# Reading a nanobody interface with a DUF4440 protein, substitution by substitution

The starting design is a nanobody (VHH) that lays its CDR3 loop across the helices and strands of its target, a DUF4440 domain-containing protein from Bacteroidota. All structures and binding outcomes here come from computation, and none has been measured.

Target sequence: MITKNDILTLENQLYEAMKSSNLQILDKLLHNDLLFIVPSGETITKEMDLETYRNGNLKIVELIPTVEQLNIIDDLAVITLKMKLKGNYNSQPFEAQYRYIRFWKNFSDGIKVVGGSGISI

Starting nanobody: QVQLVESGGGVVQPGRSLRLSCAASGFTLSDVIAGWYRQAPGKQRELVASINPRDGSTNYADSVKGRFTISRDNSKNTMYLQMNSLKPEDTAVYYCAKQDMTATPQLRPYWGQGTQVTVSS

The two are predicted to dock like this:
């Protein structure tokens, strides 16, 4: 049985893996068949997501999540959050804010992201 | 389908001005981080200027501060780069770009085809 604390721990592991570009952890936390819709309306697969980390042009300096709502529905978790992101892309500073919905599902080999969507705020 | 189409490049004398345009289709430009990059012969592509989603705050490379101005017209879904006091060092292919996010909120760049700017006496 998954708990809200389990999901919050996994969210933090996801953020740390993003900041360190840890492909092994990202591969473990992302389901192979996940789908995600980004602010431009494009659909992103797991392979497309992992490719952005392999290219190495992004350095995250600050990542501040603010959880809004988190619901556990049997083996599924639905979380909404705001994300403030600061960093350097090709050594130039950027910042952005996003509002996110993300779905985690419990499988026999671990709890994984299965989908979600984000908008710019 | 996402498209970014640059225009307005050309050959100009030092001290003159050019205005680059970037027409976006297939997505709303104010929903993403957008910017101008340039690549001079034999050099890596570098960020020139960017504009953040929604509030429209801007960032500039040190080499262009005070000379270049980035702007966005949301009603036309178009981004501009006003380039004043052009120098030979500004000679490059200029690309407009959008940054979206991934399922692991990291930036995912997309580039236009580029427009040539040549500053020569």
């Amino acid at each position: 049985m998954i708990t809200k604390n389990d999901i919050l721990t996994l969210e933090n592991q996801l953020y740390e893996a993003m900041k360190s570009s840890n492909l092994q952890i990202l591969d473990k936390l992302l389901h192979n068949d996940l789908l995600f819709i980004v602010p431009s309306g494009e659909t992103i697969t797991k392979e497309m997501d992992l490719e952005t980390y392999r290219n190495g042009n992004l350095k995250i300096v600050e990542l501040i999540p603010t959880v809004e709502q988190l619901n556990i529905i049997d083996d599924l978790a639905v979380i909404t959050l705001k994300m403030k992101l600061k960093g350097n892309y090709n050594s130039q500073p950027f910042e952005a804010q996003y509002r996110y919905i993300r779905f985690w599902k419990n499988f026999s080999d671990g709890i994984k992201v299965v989908g979600g969507s984000g908008i710019s705020i | 389908q996402v498209q970014l189409v640059e225009s307005g490049g050309g050959v100009v004398q030092p001290g003159r001005s050019l205005r680059l345009s970037c027409a976006a289709s297939g997505f709303t430009l104010s929903d993403v981080i957008a910017g101008w990059y340039r690549q001079a012969p034999g050099k890596q592509r570098e960020l020139v200027a960017s504009i953040n989603p929604r509030d429209g705050s801007t960032n500039y490379a040190d080499s262009v501060k005070g000379r270049f101005t980035i702007s966005r017209d949301n009603s036309k879904n178009t981004m501009y780069l006003q380039m004043n006091s052009l120098k030979p060092e500004d000679t490059a292919v200029y690309y407009c770009a959008k940054q979206d996010m991934t399922a692991t909120p990291q930036l995912r760049p997309y580039w236009g085809q580029g427009t040539q700017v040549t500053v020569s006496s």

Numbering is sequential along each chain and follows no antibody scheme. In CDR3, Met101, Ala103 and Pro105 rest on largely nonpolar target side chains, while Asp100, Thr102, Thr104 and Gln106 form hydrogen bonds. The binder's Lys98 and Arg108 both pair with target Glu42. CDR1, CDR2 and the framework add contacts around this loop.

## p.Asn52Leu/p.Asp100Thr/p.Arg108Ile

What happens with leucine at CDR2 position 52, and threonine and isoleucine at CDR3 positions 100 and 108? The variant ranks lower than the start. Asn52 has no steady contact, but Asp100 hydrogen-bonds to target Ser40, and Arg108 forms a salt bridge with target Glu42 that isoleucine cannot make. Either CDR3 change could matter, though the variant has no reliable pose to inspect.

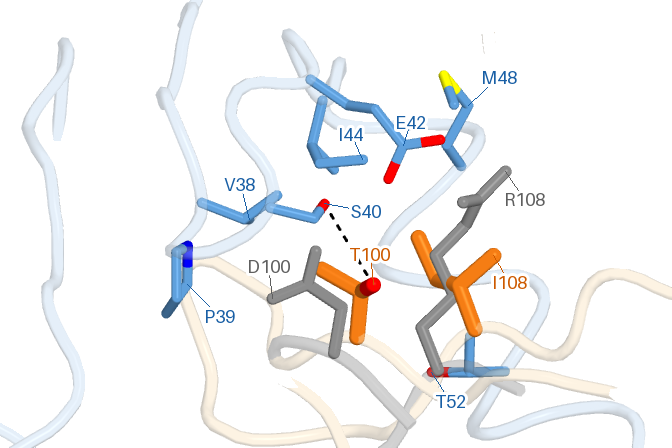
Binder substitutions p.Asp100Thr/p.Arg108Ile near target Ser40, Glu42 and Ile44, with old side chains gray, new ones orange and target residues blue. These views use one predicted model apiece and draw its polar contacts as dashes; the description keeps to bonds found in a majority of the models.

## p.Phe27Ala/p.Thr104Val/p.Gln106Trp

How does alanine at CDR1 position 27 fare alongside Val104 and Trp106 in CDR3? The combination is predicted to be deleterious, and its placement is uncertain. Alanine removes the ring that touches target Ser40. Valine resembles Thr104 in shape but lacks the hydroxyl that bonds to target Asp49 and Tyr53, while tryptophan replaces an amide that also bonds to that tyrosine.

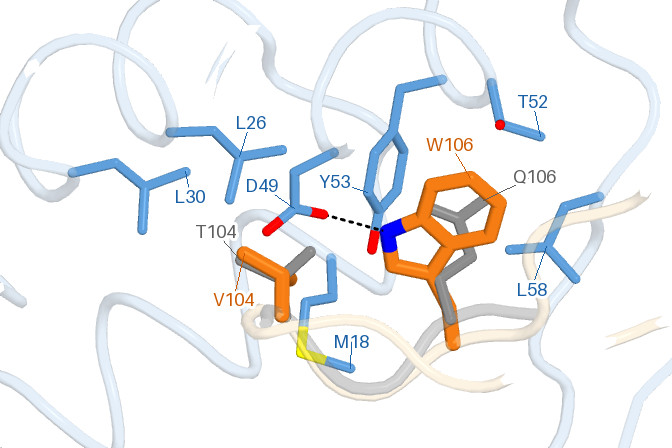
Binder substitutions p.Thr104Val/p.Gln106Trp with target Met18, Asp49, Tyr53 and Leu58.

## p.Asp100Trp/p.Gln106Trp

What if both Asp100 and Gln106 of CDR3 become tryptophan? This step ranks far lower than the start. The original side chains hydrogen-bond to target Ser40 and Tyr53, respectively. Bulky indole rings may fit poorly at these polar sites, although no dependable pose confirms it.

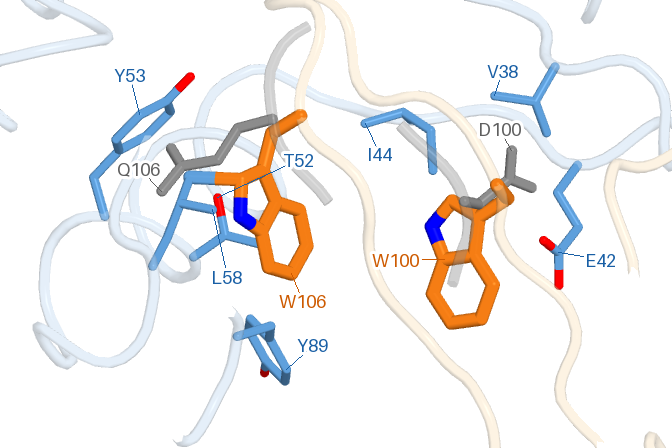
Binder substitutions p.Asp100Trp/p.Gln106Trp with target Val38, Glu42, Tyr53 and Tyr89.

## p.Asp31Asn/p.Gln106Tyr

Does asparagine at CDR1 position 31, with tyrosine at 106, suit the target? The pair is computed to be unfavorable, leaving the new contacts unresolved. Asp31 bonds to target Ser120 through its backbone, which asparagine could also do. That casts some suspicion on the larger ring beside target Tyr53, but the substitutions are not tested apart.

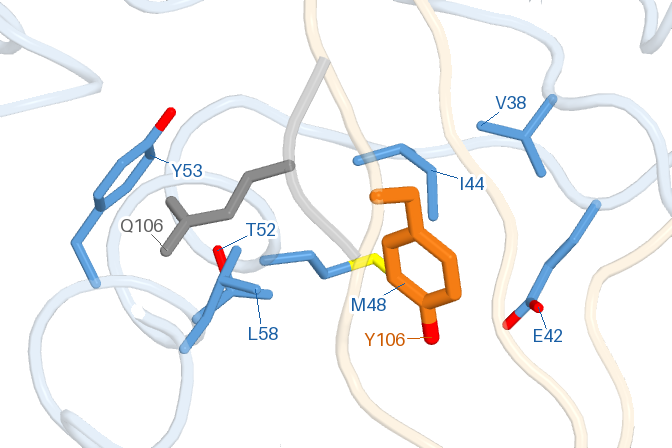
Binder substitution p.Gln106Tyr, laid onto the earlier design's pose, with target Thr52, Tyr53 and Leu58.

## p.Asp100Ser

What does serine alone do at binder position 100? It is predicted to destabilize the complex greatly. Asp100 lies near the like charge of target Glu42, so a neutral residue might seem attractive. Yet it also bonds to both the side chain and backbone of target Ser40. The variant finds no convincing pose, suggesting that a short hydroxyl cannot stand in for the carboxylate.

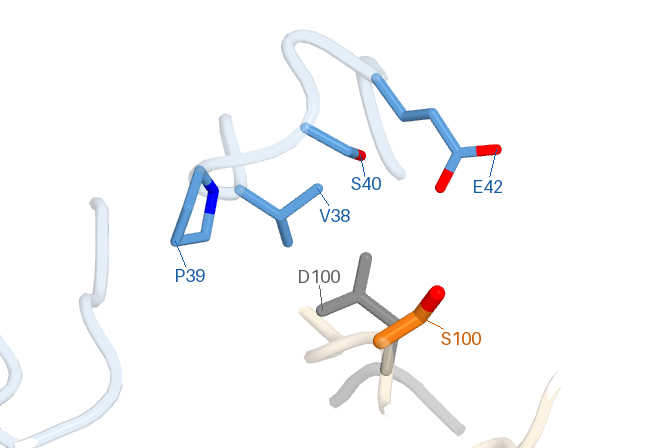
Binder substitution p.Asp100Ser beside target Val38, Pro39, Ser40 and Glu42.

## p.Asp100Gly

How does glycine compare at the same position? It also ranks far lower than the start, with no settled placement. Glycine has no side chain to offer target Val38 or Ser40, and it may loosen the loop. Together with serine, it implies that aspartate's contacts outweigh any charge repulsion.

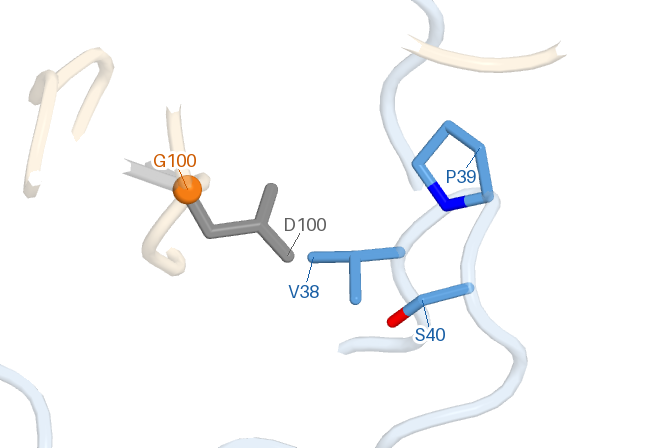
Binder substitution p.Asp100Gly beside target Val38, Pro39 and Ser40.

## p.Val32Asn/p.Thr104Asn/p.Pro105Val

What follows from asparagines at binder positions 32 and 104, plus valine at 105? The result is computed to be strongly unfavorable. Originally, Val32 of CDR1 touches target Ser40, and Thr104 and Pro105 both lie against target Met18. Asparagine may miss threonine's blend of packing and hydrogen bonding, but without a trustworthy pose the cause stays open.

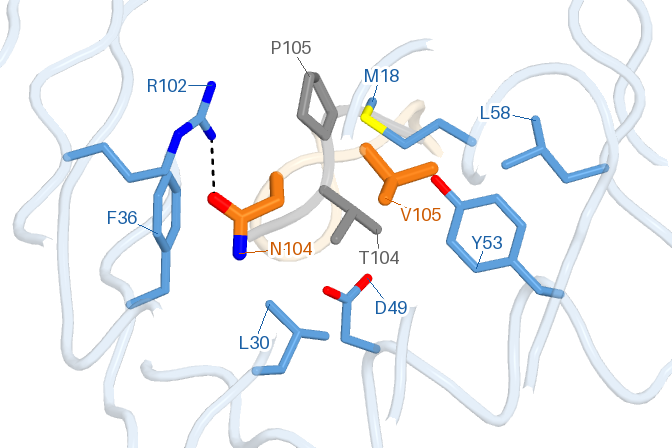
Binder substitutions p.Thr104Asn/p.Pro105Val with target Met18, Phe36, Asp49 and Tyr53.

## p.Asn52Asp/p.Pro53Met

How does CDR2 respond to aspartate at 52 and methionine at 53? The design ranks far lower than the start and cannot be placed reliably. Of the original pair, only Pro53 has a steady contact, with target Ser120, so contacts explain little. The added charge or lost proline might alter the loop's shape.

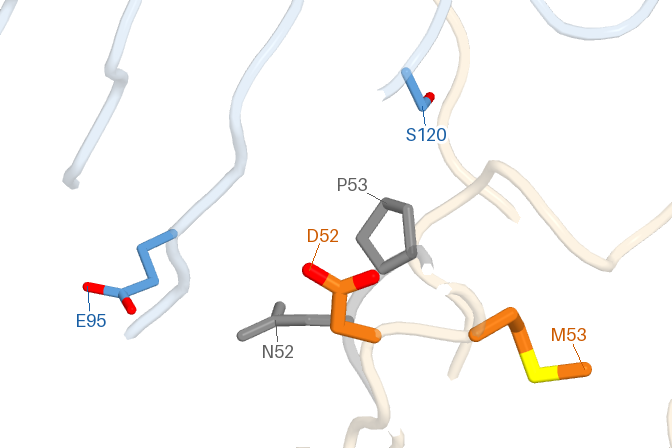
Binder substitutions p.Asn52Asp/p.Pro53Met, laid onto the earlier design's pose, with target Glu95 and Ser120.

## p.Gln99Arg/p.Thr104Val/p.Arg108Gly

What if CDR3 takes arginine at 99, valine at 104 and glycine at 108? This step is predicted to be highly deleterious, and the pose is uncertain. Gln99 has no steady contact to lose. The other substitutions remove the hydroxyl serving target Asp49 and Tyr53 and a salt bridge to target Glu42, and the new arginine apparently does not compensate.

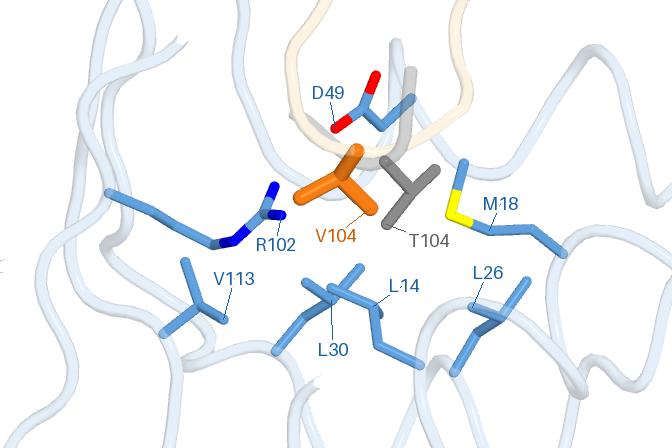
Binder substitution p.Thr104Val among target Met18, Leu26, Leu30 and Asp49.

## p.Asp100Leu/p.Gln106Tyr

Where do Leu100 and Tyr106 leave the binder? It ranks far lower than the start, without a clear binding geometry. Leucine branches as aspartate does, but its side chain cannot hydrogen-bond to target Ser40. That fits the other results at position 100, though replacing Gln106 beside target Tyr53 may contribute.

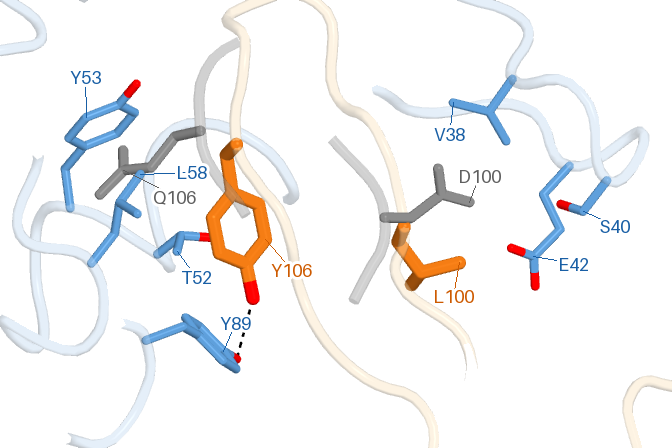
Binder substitutions p.Asp100Leu/p.Gln106Tyr with target Val38, Ser40, Tyr53 and Leu58.

## p.Asn52Ser/p.Pro53Ala/p.Gln106Arg

What comes of Ser52 and Ala53 in CDR2 together with Arg106 in CDR3? They are predicted to destabilize the complex. The proline ring on target Ser120 disappears, and a long cation replaces the amide beside target Tyr53 and Leu58. The model is too uncertain to show what the new residues touch.

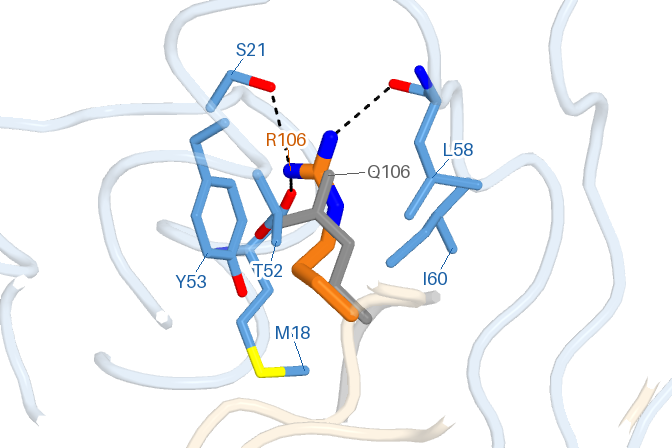
Binder substitution p.Gln106Arg with target Thr52, Tyr53, Leu58 and Ile60.

## p.Ser50Val/p.Lys98Thr/p.Gln99Met

How does valine at CDR2 position 50 fare with Thr98 and Met99 in CDR3? The variant ranks higher than the start and becomes the best design so far. Unlike glutamine, Met99 settles against target Tyr89, a good partner for a flexible nonpolar chain. Position 50 has no steady contact before or after, and Thr98 gives up lysine's contacts with target Ser40 and Glu42.

Elsewhere, binder Tyr110 gains a hydrogen bond to target Glu42, while binder Gln106 loses its bond to target Tyr53. All three substitutions carry forward, with their separate contributions unknown.

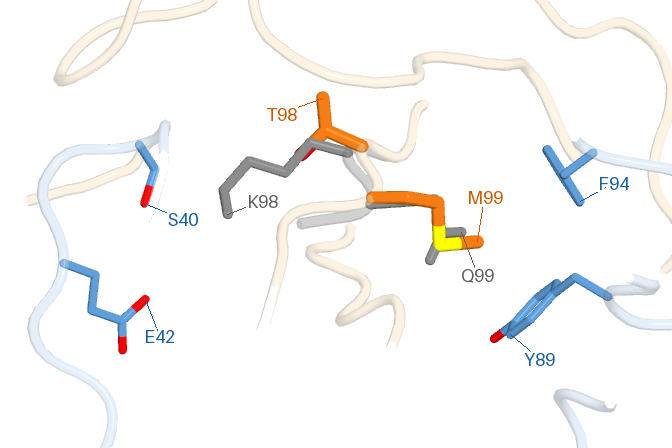
Binder substitutions p.Lys98Thr/p.Gln99Met with target Ser40, Glu42, Tyr89 and Phe94.

## p.Met101Val/p.Pro105Leu

What happens when CDR3 then takes valine at 101 and leucine at 105? The pair is predicted to be beneficial, and both are kept. Val101 retains target Pro39 and Tyr98 as partners, leaves Phe36, Val38 and Gly118, and picks up Tyr100. Leu105 keeps proline's contacts with target Met18, Met83 and Tyr100 and also reaches Leu63, perhaps filling this hydrophobic patch more fully.

Backbone hydrogen bonds shift too. Binder Thr102 and Thr104 gain them with target Tyr100 and Tyr53, respectively, while binder Ala103 loses its bond to target Arg102.

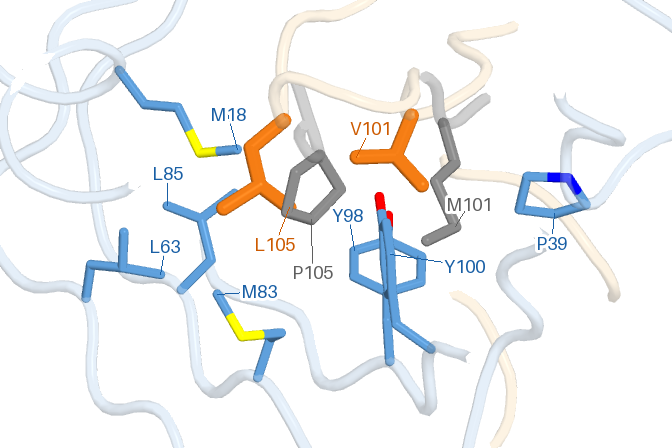
Binder substitutions p.Met101Val/p.Pro105Leu with target Met18, Pro39, Leu63, Met83, Tyr98 and Tyr100.

## p.Thr98Lys

What does returning binder position 98 to lysine do? It is computed to be strongly favorable, giving a new best design so far. Lysine reaches target Ser40, where threonine has no steady contact. Its earlier salt bridge with target Glu42 does not reappear, although longer-range attraction may help.

In the framework, Tyr37 gains a hydrogen bond to target Asn90, and Leu47 meets target Tyr89 and Asn90. CDR3 loses contact with target Ile44 through Arg108 and with target Leu58 through Leu107. Part of the gain may therefore reflect a shift in how the whole nanobody sits.

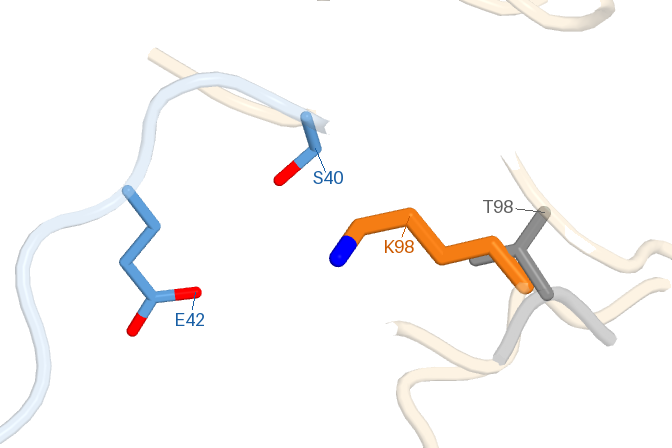
Binder substitution p.Thr98Lys beside target Ser40 and Glu42.

## p.Val50Trp/p.Arg54Met/p.Gln106Val

Do Trp50 and Met54 in CDR2, with Val106 in CDR3, suit this interface? The variant ranks far lower than the best design so far and is set aside. Before the change, Val50 touches target Gln92, Arg54 lies along target Ser120 and Ile121, and Gln106 meets target Thr52, Tyr53 and Leu58. Tryptophan might crowd its site or valine fall short, but no credible pose distinguishes these possibilities.

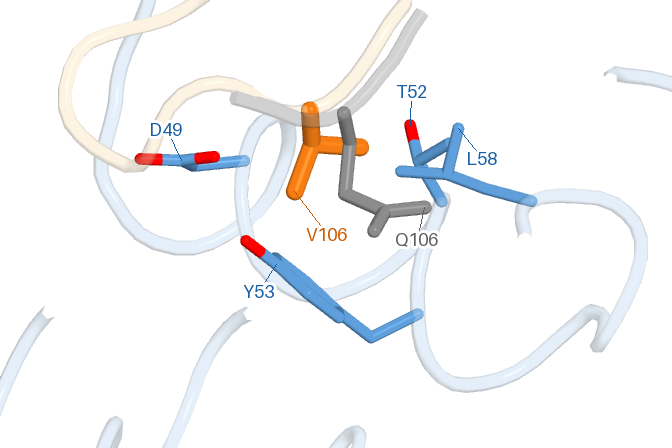
Binder substitution p.Gln106Val with target Asp49, Thr52, Tyr53 and Leu58.

## p.Leu105Pro

How does proline fare back at binder position 105? It is predicted to be deleterious, so leucine stays. Proline touches the same target residues, plus Tyr15, so local contacts alone do not explain the drop. Binder Ala103 regains its bond to target Arg102, but the framework loses its hold on target Asn90, and binder Thr104 leaves target Met18. Leucine may support a better overall fit.

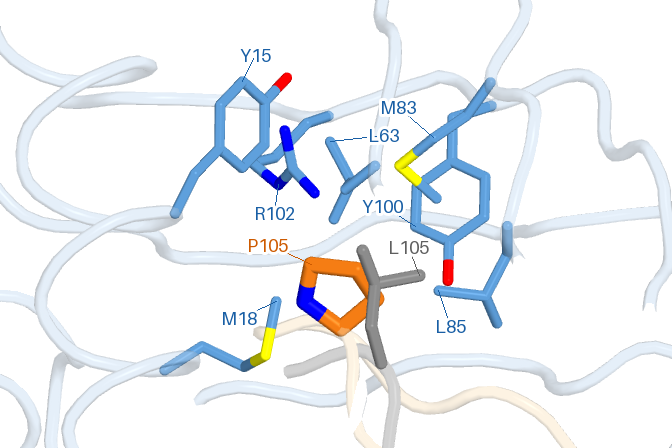
Binder substitution p.Leu105Pro among target Tyr15, Met18, Leu63, Met83 and Tyr100.

## The resulting design and what the target favors

The best design overall carries p.Ser50Val/p.Gln99Met/p.Met101Val/p.Pro105Leu. It ranks far higher than the start, and its interface is predicted with confidence.

Final nanobody: QVQLVESGGGVVQPGRSLRLSCAASGFTLSDVIAGWYRQAPGKQRELVAVINPRDGSTNYADSVKGRFTISRDNSKNTMYLQMNSLKPEDTAVYYCAKMDVTATLQLRPYWGQGTQVTVSS

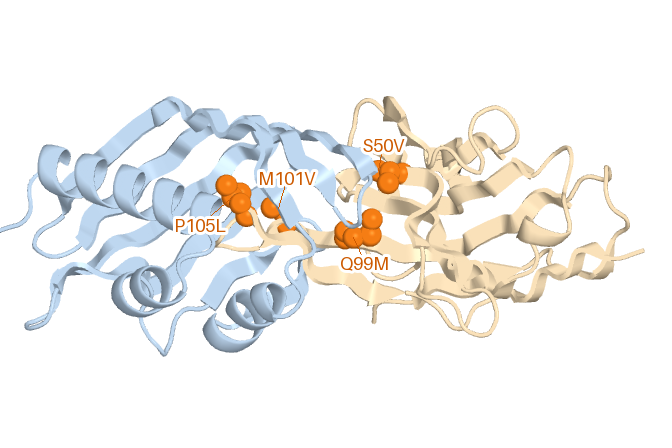
The whole final complex, with the target pale blue, the binder pale orange and side chains that differ from the start as orange spheres.

The predictions favor an interface carried by CDR3, with support from CDR2 and the framework. Single substitutions give the clearest evidence: aspartate at 100 to hydrogen-bond with target Ser40, lysine over threonine at 98 beside that same serine, and leucine over proline at 105 against target Met18, Leu63, Met83 and Tyr100.

Combined substitutions point more tentatively to nonpolar side chains at binder positions 50, 99 and 101. They also support keeping Thr104's hydroxyl for target Asp49 and Tyr53, Gln106 beside that tyrosine, and Arg108's positive charge for target Glu42. The predictions disfavor replacing binder Asp100, despite its acidic neighbor on the target. They also warn against combinations that put an aromatic residue, arginine or valine at binder position 106, or that disturb Asn52 and Pro53 in CDR2.